# Reading a minibinder's interface with a DUF695 protein

The starting design was a 72-residue minibinder that sat against the strands, loops and a helical stretch of its target, a DUF695 domain-containing protein from Planctomycetaceae. All structures and binding effects described here were predicted by computation, with no input from experiment.

Target sequence: MGNFNLETQGDSRTTDFTMNRYKQMMETQWLIAQGMVHDRPIIVRCVSPLERQDILPDTPCLVVVYWEYEGDANGLPLSAENGRMEEFERRLSTALGEDSFGAMVGVQTVNGRRTFIFYVRDVDGFQEHLVAITDDLENPWPIQIEFDEDPEWNFFFEHIYLEQQEGQGEAGDE

Starting binder sequence: SKSLKIKLLRMFIEQLVEKFPGRIRLEAEGNTLTVSIDDETADEDIRELAEELSRITQVPRREVEKELEALR

Backbone model:
């Protein structure tokens, strides 16, 4: 699976030589790391490796999507809510990638909240894609959304990005 | 038979090993969980394991299940 990397020796990189870099980003390498914050597990999944010069073109809009759920004893989602968030992630990432509009670059889960990080062309287009993947506009996804201008993806590289050897940091606080 | 090795926090490894005794072969060494599945492993046990792994890794449940089925 191109989006599934649990530190196996397998090559998770796609060999698909396509012109659509946005879809390629979705199918390329992802790193998963686990740590602890105040005695609660934190899980981060992000595109890695990625260099600043290789970010997607025309994606200056940072979108941070928060999904709050009722957590288990460790603050992780229960099965039903995990399934709903998985479907949200799949639908939105696919729609953005197929339109060459943007990509999801990271997902963080801790203490009853999953945070999805996207970079897209602009606010209005993101909202249009969100509407398009929503089955019932009167019962939409239970999300809060923040937008910011971040044409160089500084938020991603400073706060989300994991180096491929960060699993060796398990002895630290994160 | 094939196996899958997964790096996880020890707390999760311990929880998984306790949850699936005799249902799925799980072996723990340090922060590595080894999952072994054969043609006698129940489909329901694979689905339940995929559910738990999805919850603790954020990997989509269907993708985890596909990886586990490939071990059969």
């Amino acid at each position: 699976m191109g989006n599934f990397n649990l530190e196996t020796q397998g090559d998770s990189r796609t060999t698909d030589f396509t012109m659509n870099r946005y879809k390629q980003m979705m199918e390329t390498q992802w790193l998963i790391a686990q740590g602890m914050v105040h005695d609660r597990p934190i899980i981060v999944r992000c595109v890695s490796p990625l260099e600043r010069q290789d970010i997607l073109p025309d994606t200056p809009c940072l979108v941070v999507v928060y999904w709050e759920y009722e957590g288990d004893a460790n603050g992780l989602p229960l099965s039903a809510e995990n399934g709903r968030m998985e479907e949200f992630e799949r639908r939105l990432s696919t729609a953005l990638g197929e339109d060459s509009f943007g990509a999801m670059v990271g997902v963080q889960t801790v203490n009853g909240r999953r945070t999805f990080i996207f970079y897209v062309r602009d606010v209005d287009g993101f909202q249009e894609h969100l509407v398009a993947i929503t089955d019932d506009l009167e019962n939409p996804w239970p999300i809060q959304i923040e937008f910011d201008e971040d044409p160089e993806w500084n938020f991603f590289f400073e706060h989300i990005y994991l180096e491929q050897q960060e699993g060796q940091g398990e002895a630290g606080d994160e | 038979s094939k196996s899958l090795k997964i790096k996880l926090l020890r707390m999760f490894i311990e929880q998984l090993v306790e949850k699936f005794p005799g249902r799925i072969r799980l072996e723990a060494e340090g922060n590595t969980l080894t999952v072994s599945i054969d043609d006698e492993t129940a489909d329901e046990d694979i689905r339940e394991l995929a559910e738990e792994l999805s919850r603790i890794t954020q990997v989509p449940r269907r993708e985890v299940e596909k990886e586990l089925e490939a071990l059969r």

Near the beginning of its first helix, the binder laid L9, M11 and F12 against a patch that included target Q34, P41 and L76. Its second helix presented E51, S54 and R55 to target D72, P77, S79 and N82. In the following loop, binder Q58 reached the target's strands, V59 rested on target I32, and P60 led into a third helix beside target E86.

Each round made one swap in the binder and compared the result with the best design so far.

## Backbone contacts with target E86 and Q34

Round 1 tried R61K, which was predicted to be tolerated. At the start of the third helix, binder R61 had hydrogen-bonded to target E86 through its backbone, and lysine did the same. A backbone bond depends little on the side chain, which probably explains why one long, positive residue could stand in for another. With nothing gained, R61 stayed.

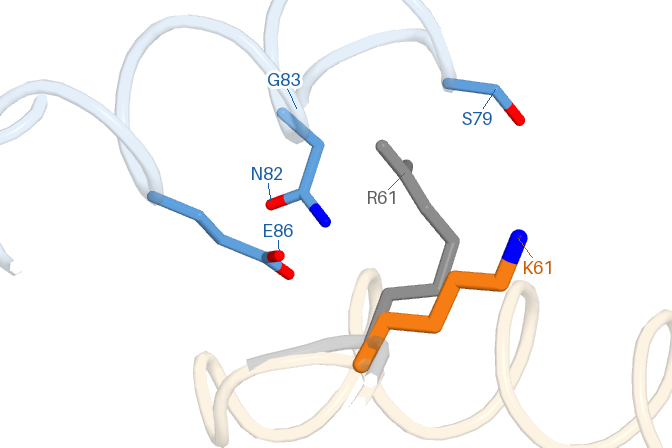
R61K near target N82, G83 and E86, with the old side chain in gray, the new one in orange and the target's residues in blue. These views use one predicted model apiece and draw its polar contacts as dashes; some don't hold up in repeat predictions, and the text doesn't count them.

In round 2 the swap was L9F, and computed binding went down. Binder L9, in the loop before the first helix, had made a backbone hydrogen bond to target Q34 and lain against Q34 and G35. Phenylalanine kept all this and also reached target M36. Elsewhere, binder M11 lost its own contact with M36, while binder Q58 gained a hydrogen bond to the backbone of target I43. The larger ring may have displaced a neighbor more than it filled empty space. Leucine was retained.

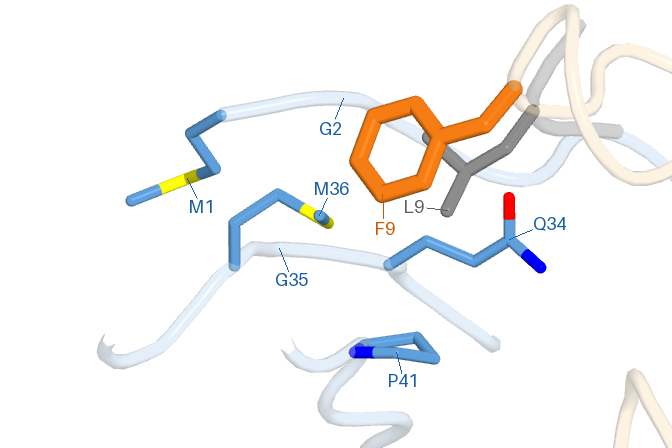
L9F beside target Q34, G35, M36 and P41.

## The second helix and the loop after it

R55S, in round 3, was predicted to be severely damaging. From the second helix, binder R55 had formed a salt bridge with target D72, hydrogen-bonded to the backbone of P77 and leaned on S79 and N82. With serine, the model could not place the binder reliably, so there were no new contacts to interpret. Serine is short and uncharged, and presumably could neither reach the aspartate nor complement its charge. The swap was dropped.

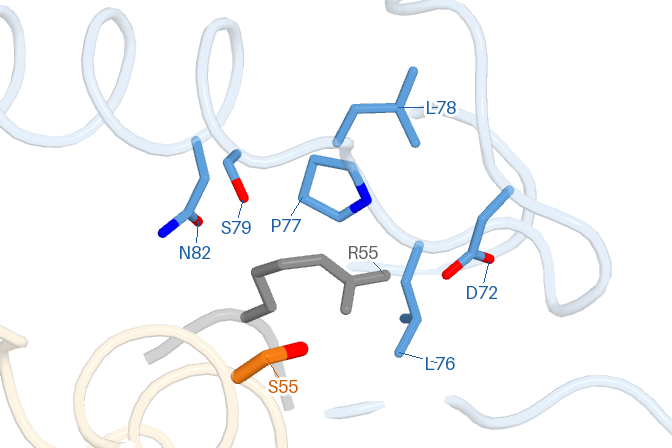
R55S laid onto the earlier design's pose, with target D72, P77, S79 and N82.

Round 4 tested Q58F, which made the binder far less likely to bind, by the model. In the loop, binder Q58 had lain against target I43, V107 and T109. Its side chain had hydrogen-bonded to T109, R114 and the backbone of V107, and its own backbone to target R45. The variant had no dependable pose. A rigid ring with no polar groups may have been too bulky for this partly polar recess, and it was not adopted.

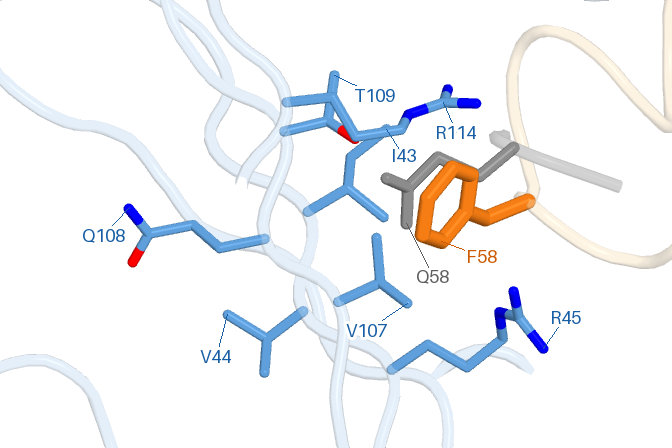
Q58F among target I43, R45, V107, T109 and R114.

Round 5 brought R55F, and computed binding fell steeply. The model again settled on no trustworthy arrangement. Phenylalanine offers much more bulk than serine, but it too lacks the charge and hydrogen-bond donors that arginine had directed at target D72 and P77. Together, the two variants suggested that filling the space was insufficient and that the long, positive side chain mattered. R55 remained.

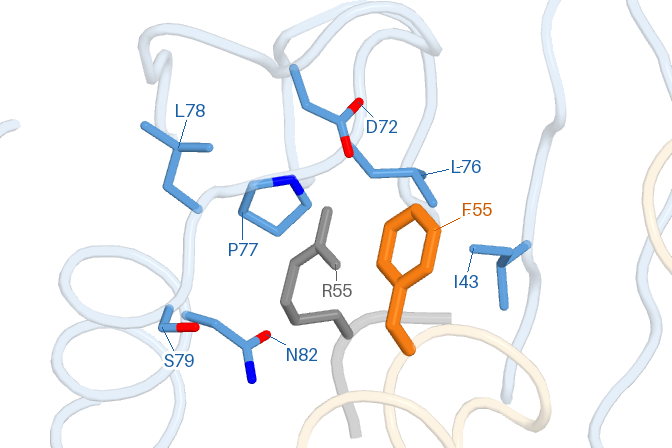
R55F laid onto the earlier design's pose, near target D72, L76, P77 and N82.

The swap in round 6, P60L, was predicted to destabilize the complex greatly. Binder P60 had rested against target E86 just before the third helix, and the leucine variant could not be positioned with confidence. That modest contact hardly accounts for so large an effect. Proline restricts the backbone, so it may have held the loop and the start of the helix in a shape that fitted the target. It was left in place.

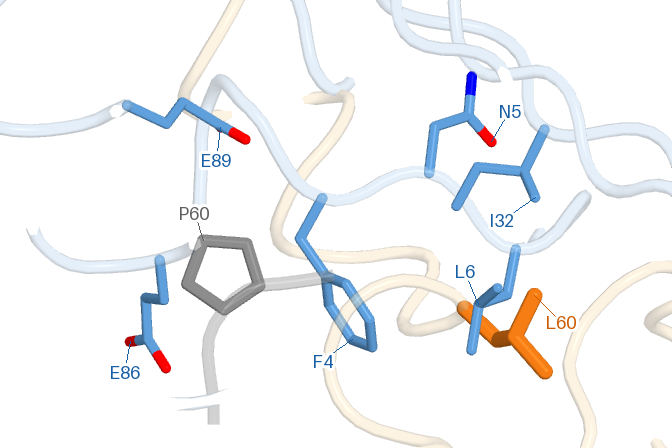
P60L laid onto the earlier design's pose, with target I32, E86 and E89.

## Around the first helix

For round 7, F12V was predicted to be very harmful. The ring of binder F12 had packed against target Q34, P41 and L76, whereas valine left the binder's placement uncertain. Proline and leucine offer a nonpolar surface that suits an aromatic ring, and the much shorter valine probably could not span it. The design kept F12.

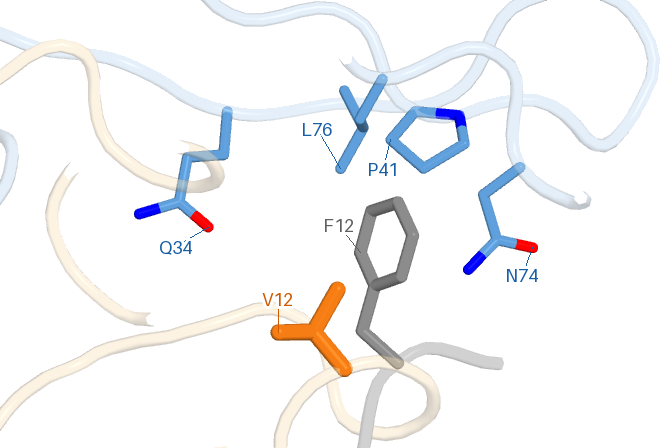
F12V facing target Q34, P41, N74 and L76.

With L8E in round 8, computed binding dropped sharply. Binder L8, in the loop before the first helix, had only grazed target Q34, yet the glutamate variant yielded no credible pose. The interface contacts did not explain this. One possibility is that leucine supported the binder's own fold, and that a charge disturbed the loop carrying L9. The swap was discarded.

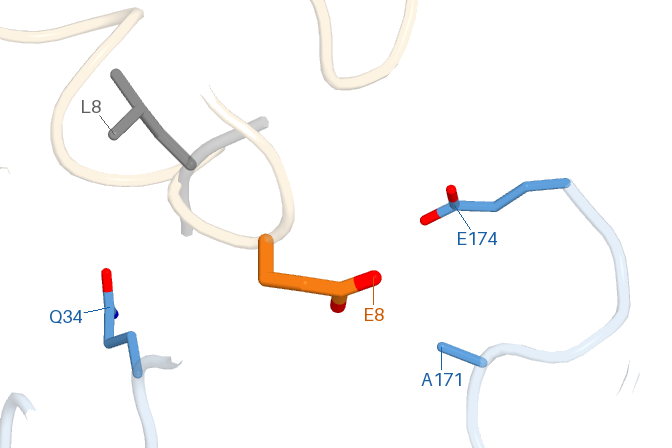
L8E near target Q34, A171 and E174.

## The target's strands and the binder's periphery

Round 9 introduced Q58S, which was predicted to be highly advantageous. Serine gave up glutamine's contacts with target I43, V107, T109 and R114. It kept the backbone hydrogen bond to target R45 and added a side-chain hydrogen bond to that same residue. A short hydroxyl side chain may have let the loop settle against R45 without having to accommodate a longer group, a reading that also fits the predicted damage from phenylalanine. A longer list of contacts had not meant a better fit. This variant became the best design so far.

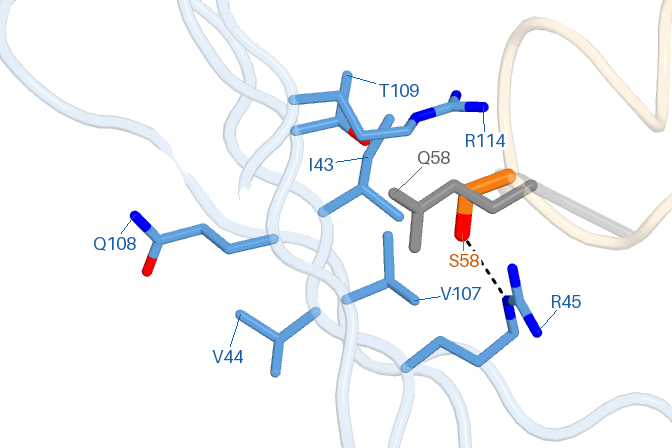
Q58S with target I43, R45, V107, T109 and R114.

In round 10, S3V was added to that design, and computed binding went up. Position 3 lay in the loop at the binder's N-terminus, where neither serine nor valine had a lasting contact with the target. The contacts therefore offered no explanation, although valine's preference for extended backbone might have helped order the approach to the first strand. V3 was carried forward along with S58.

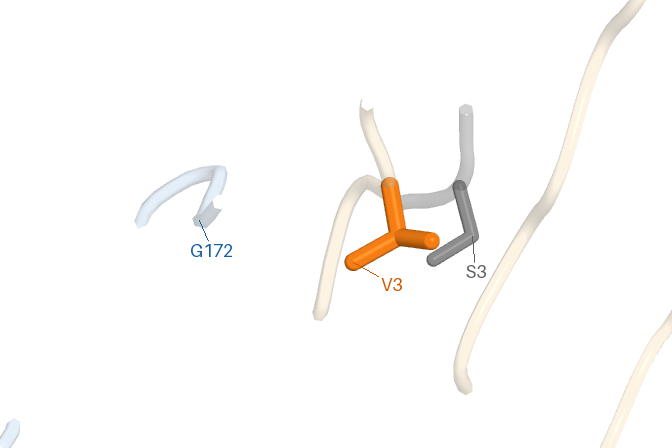
S3V with target G172.

E51D, the swap in round 11, was predicted to be harmless. In the second helix, binder E51 had both hydrogen-bonded to target S79 and packed against it. The shorter aspartate kept the hydrogen bond but lost the packing, and the binder's pose shifted. Either carboxylate apparently could serve as a partner for the serine. E51 was kept, since the change offered no advantage.

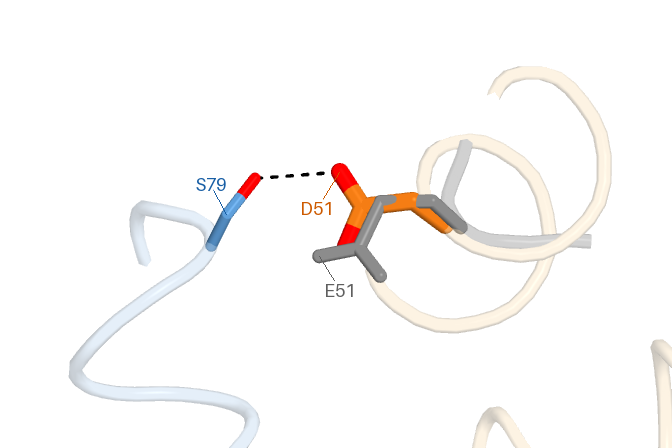
E51D beside target S79.

Round 12 reversed a charge with R47E, and computed binding stayed about level. Position 47 was also in the second helix, but neither side chain engaged the target consistently. Although the pose moved, the charge here seemed to matter little, probably because it had no partner across the interface. The best design so far kept R47.

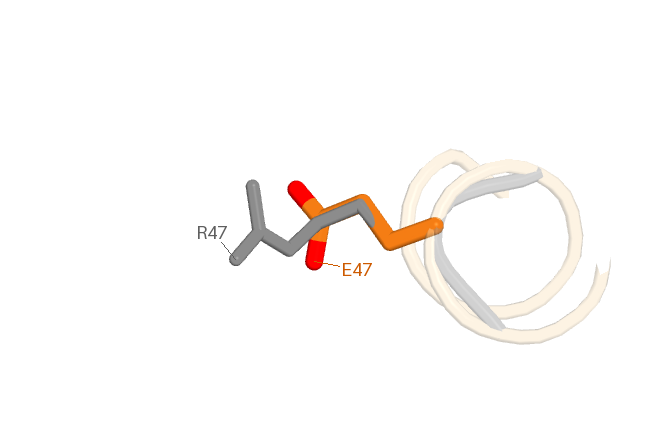
R47E with the old binder laid onto the new pose and no target residue close enough to be drawn.

After K5R in round 13, the binder was about as likely to bind as before, by the model. Neither lysine nor arginine at this position in the first strand held a contact with the target. The swap preserved the positive charge and probably changed little that the target could sense. It was not carried forward.

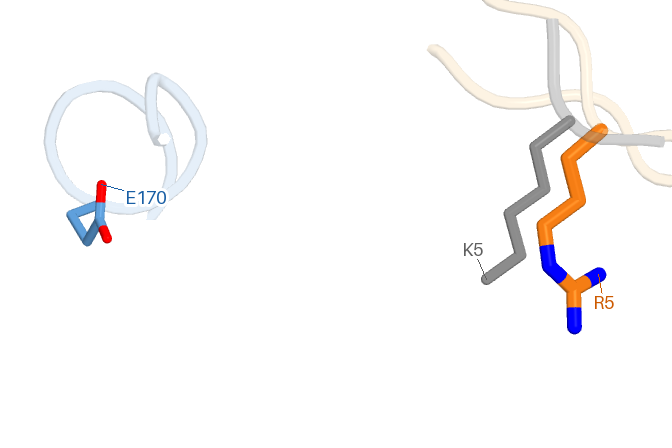
K5R with target E170.

Round 14 made K7R in the same strand, and this was predicted to be tolerated. Binder K7 had had no regular partner on the target, while arginine brushed target Q34 and, near the target's C-terminus, Q168, G169 and E170. The pose shifted, and binder T57 came to rest against target I32. These additions were apparently too light to matter, or were offset by the movement. K7 stayed.

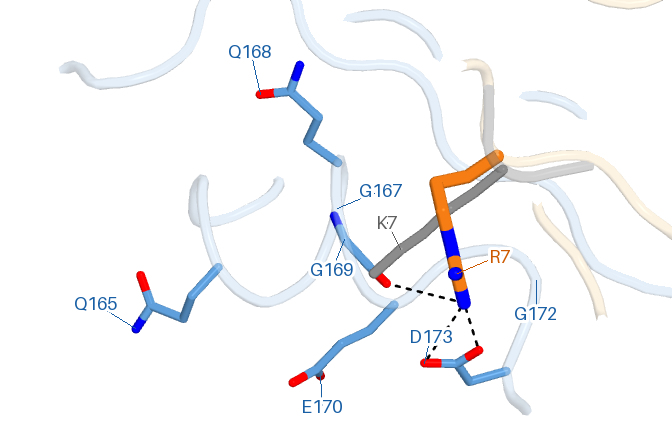
K7R near target Q168, G169 and E170.

In round 15, S58Q restored the original loop residue and was predicted to destabilize the complex. Glutamine packed against target I43, R45 and V107 and hydrogen-bonded to T109 and the backbone of V107. The binder's backbone bond to R45 survived, but serine's side-chain bond was gone. With V3 now present, the comparison again favored serine, supporting the inference that a compact polar group fitted here better than a longer one. S58 was retained.

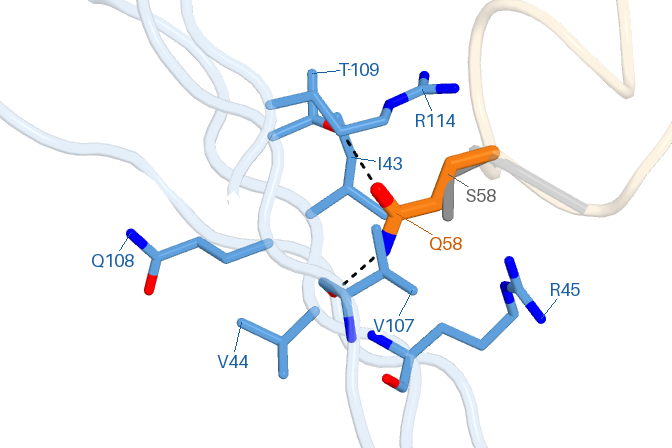
S58Q among target I43, R45, V107 and T109.

T41I followed in round 16, leaving computed binding essentially unchanged. Binder position 41 lay in a loop before the second helix and had no persistent target contact with either residue. Isoleucine's extra nonpolar surface presumably found nothing on the target to cover, and threonine remained.

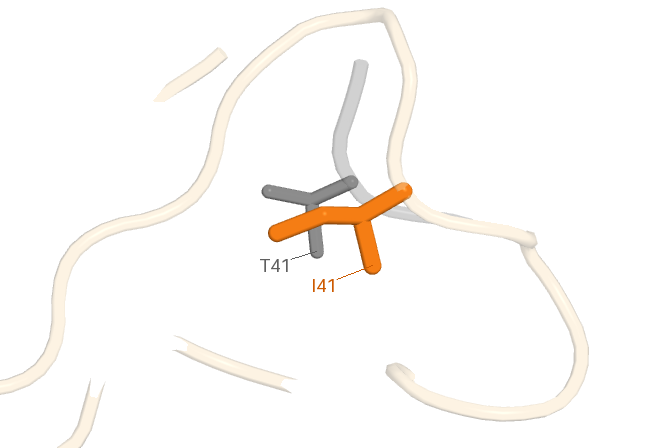
T41I, with no target residue close enough to be drawn.

Round 17 tried E67A, which was predicted to be harmless. In the third helix, neither glutamate nor alanine made sustained contact with the target. Both are comfortable in helices, so losing the charge probably disturbed neither fold nor interface. The swap was not taken up.

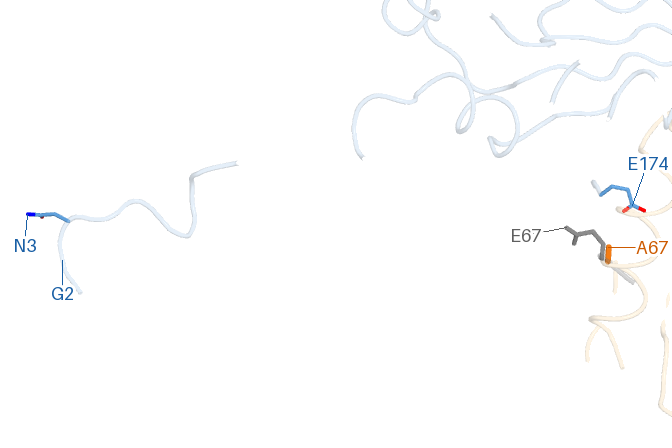
E67A with target G2, N3 and E174.

## The resulting complex

The best design overall carried Q58S and S3V. By the model, it was far more likely to bind than the starting design, and its interface was predicted with confidence.

Final binder sequence: SKVLKIKLLRMFIEQLVEKFPGRIRLEAEGNTLTVSIDDETADEDIRELAEELSRITSVPRREVEKELEALR

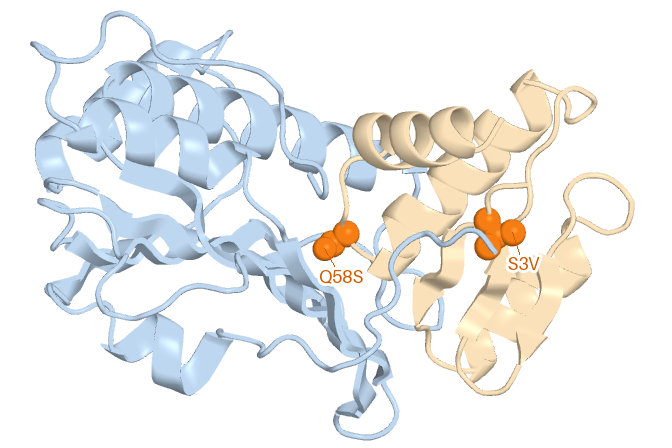
The whole final complex, with the target in pale blue, the binder in pale orange and the side chains that differ from the start as orange spheres.

## What this target wants from a binder

The predictions favored a large nonpolar side chain at binder position 12, where phenylalanine covered target Q34, P41 and L76, and a long, positive one at 55, where arginine met target D72 and the backbone of P77. At 58 they favored a small polar residue, with serine hydrogen-bonding to target R45. They also preferred proline at 60 and leucine at 8 and 9, perhaps in part for their effect on the binder's shape, and valine at 3, for reasons the contacts did not reveal.

Around these positions, either acidic residue served at binder 51, opposite target S79, and either lysine or arginine at 61, whose backbone bonded to target E86. Binder M11, S54, I56 and V59 also contacted the target, and binder R62 sat near the like charge of target R90, but none of these was varied. The swaps at 5, 7, 41, 47 and 67 made little predicted difference.

The changes to avoid, by these predictions, were shrinking F12, removing the charge and reach of R55, putting a bulkier residue at 9 or 58, replacing P60 with leucine and introducing a negative charge at 8.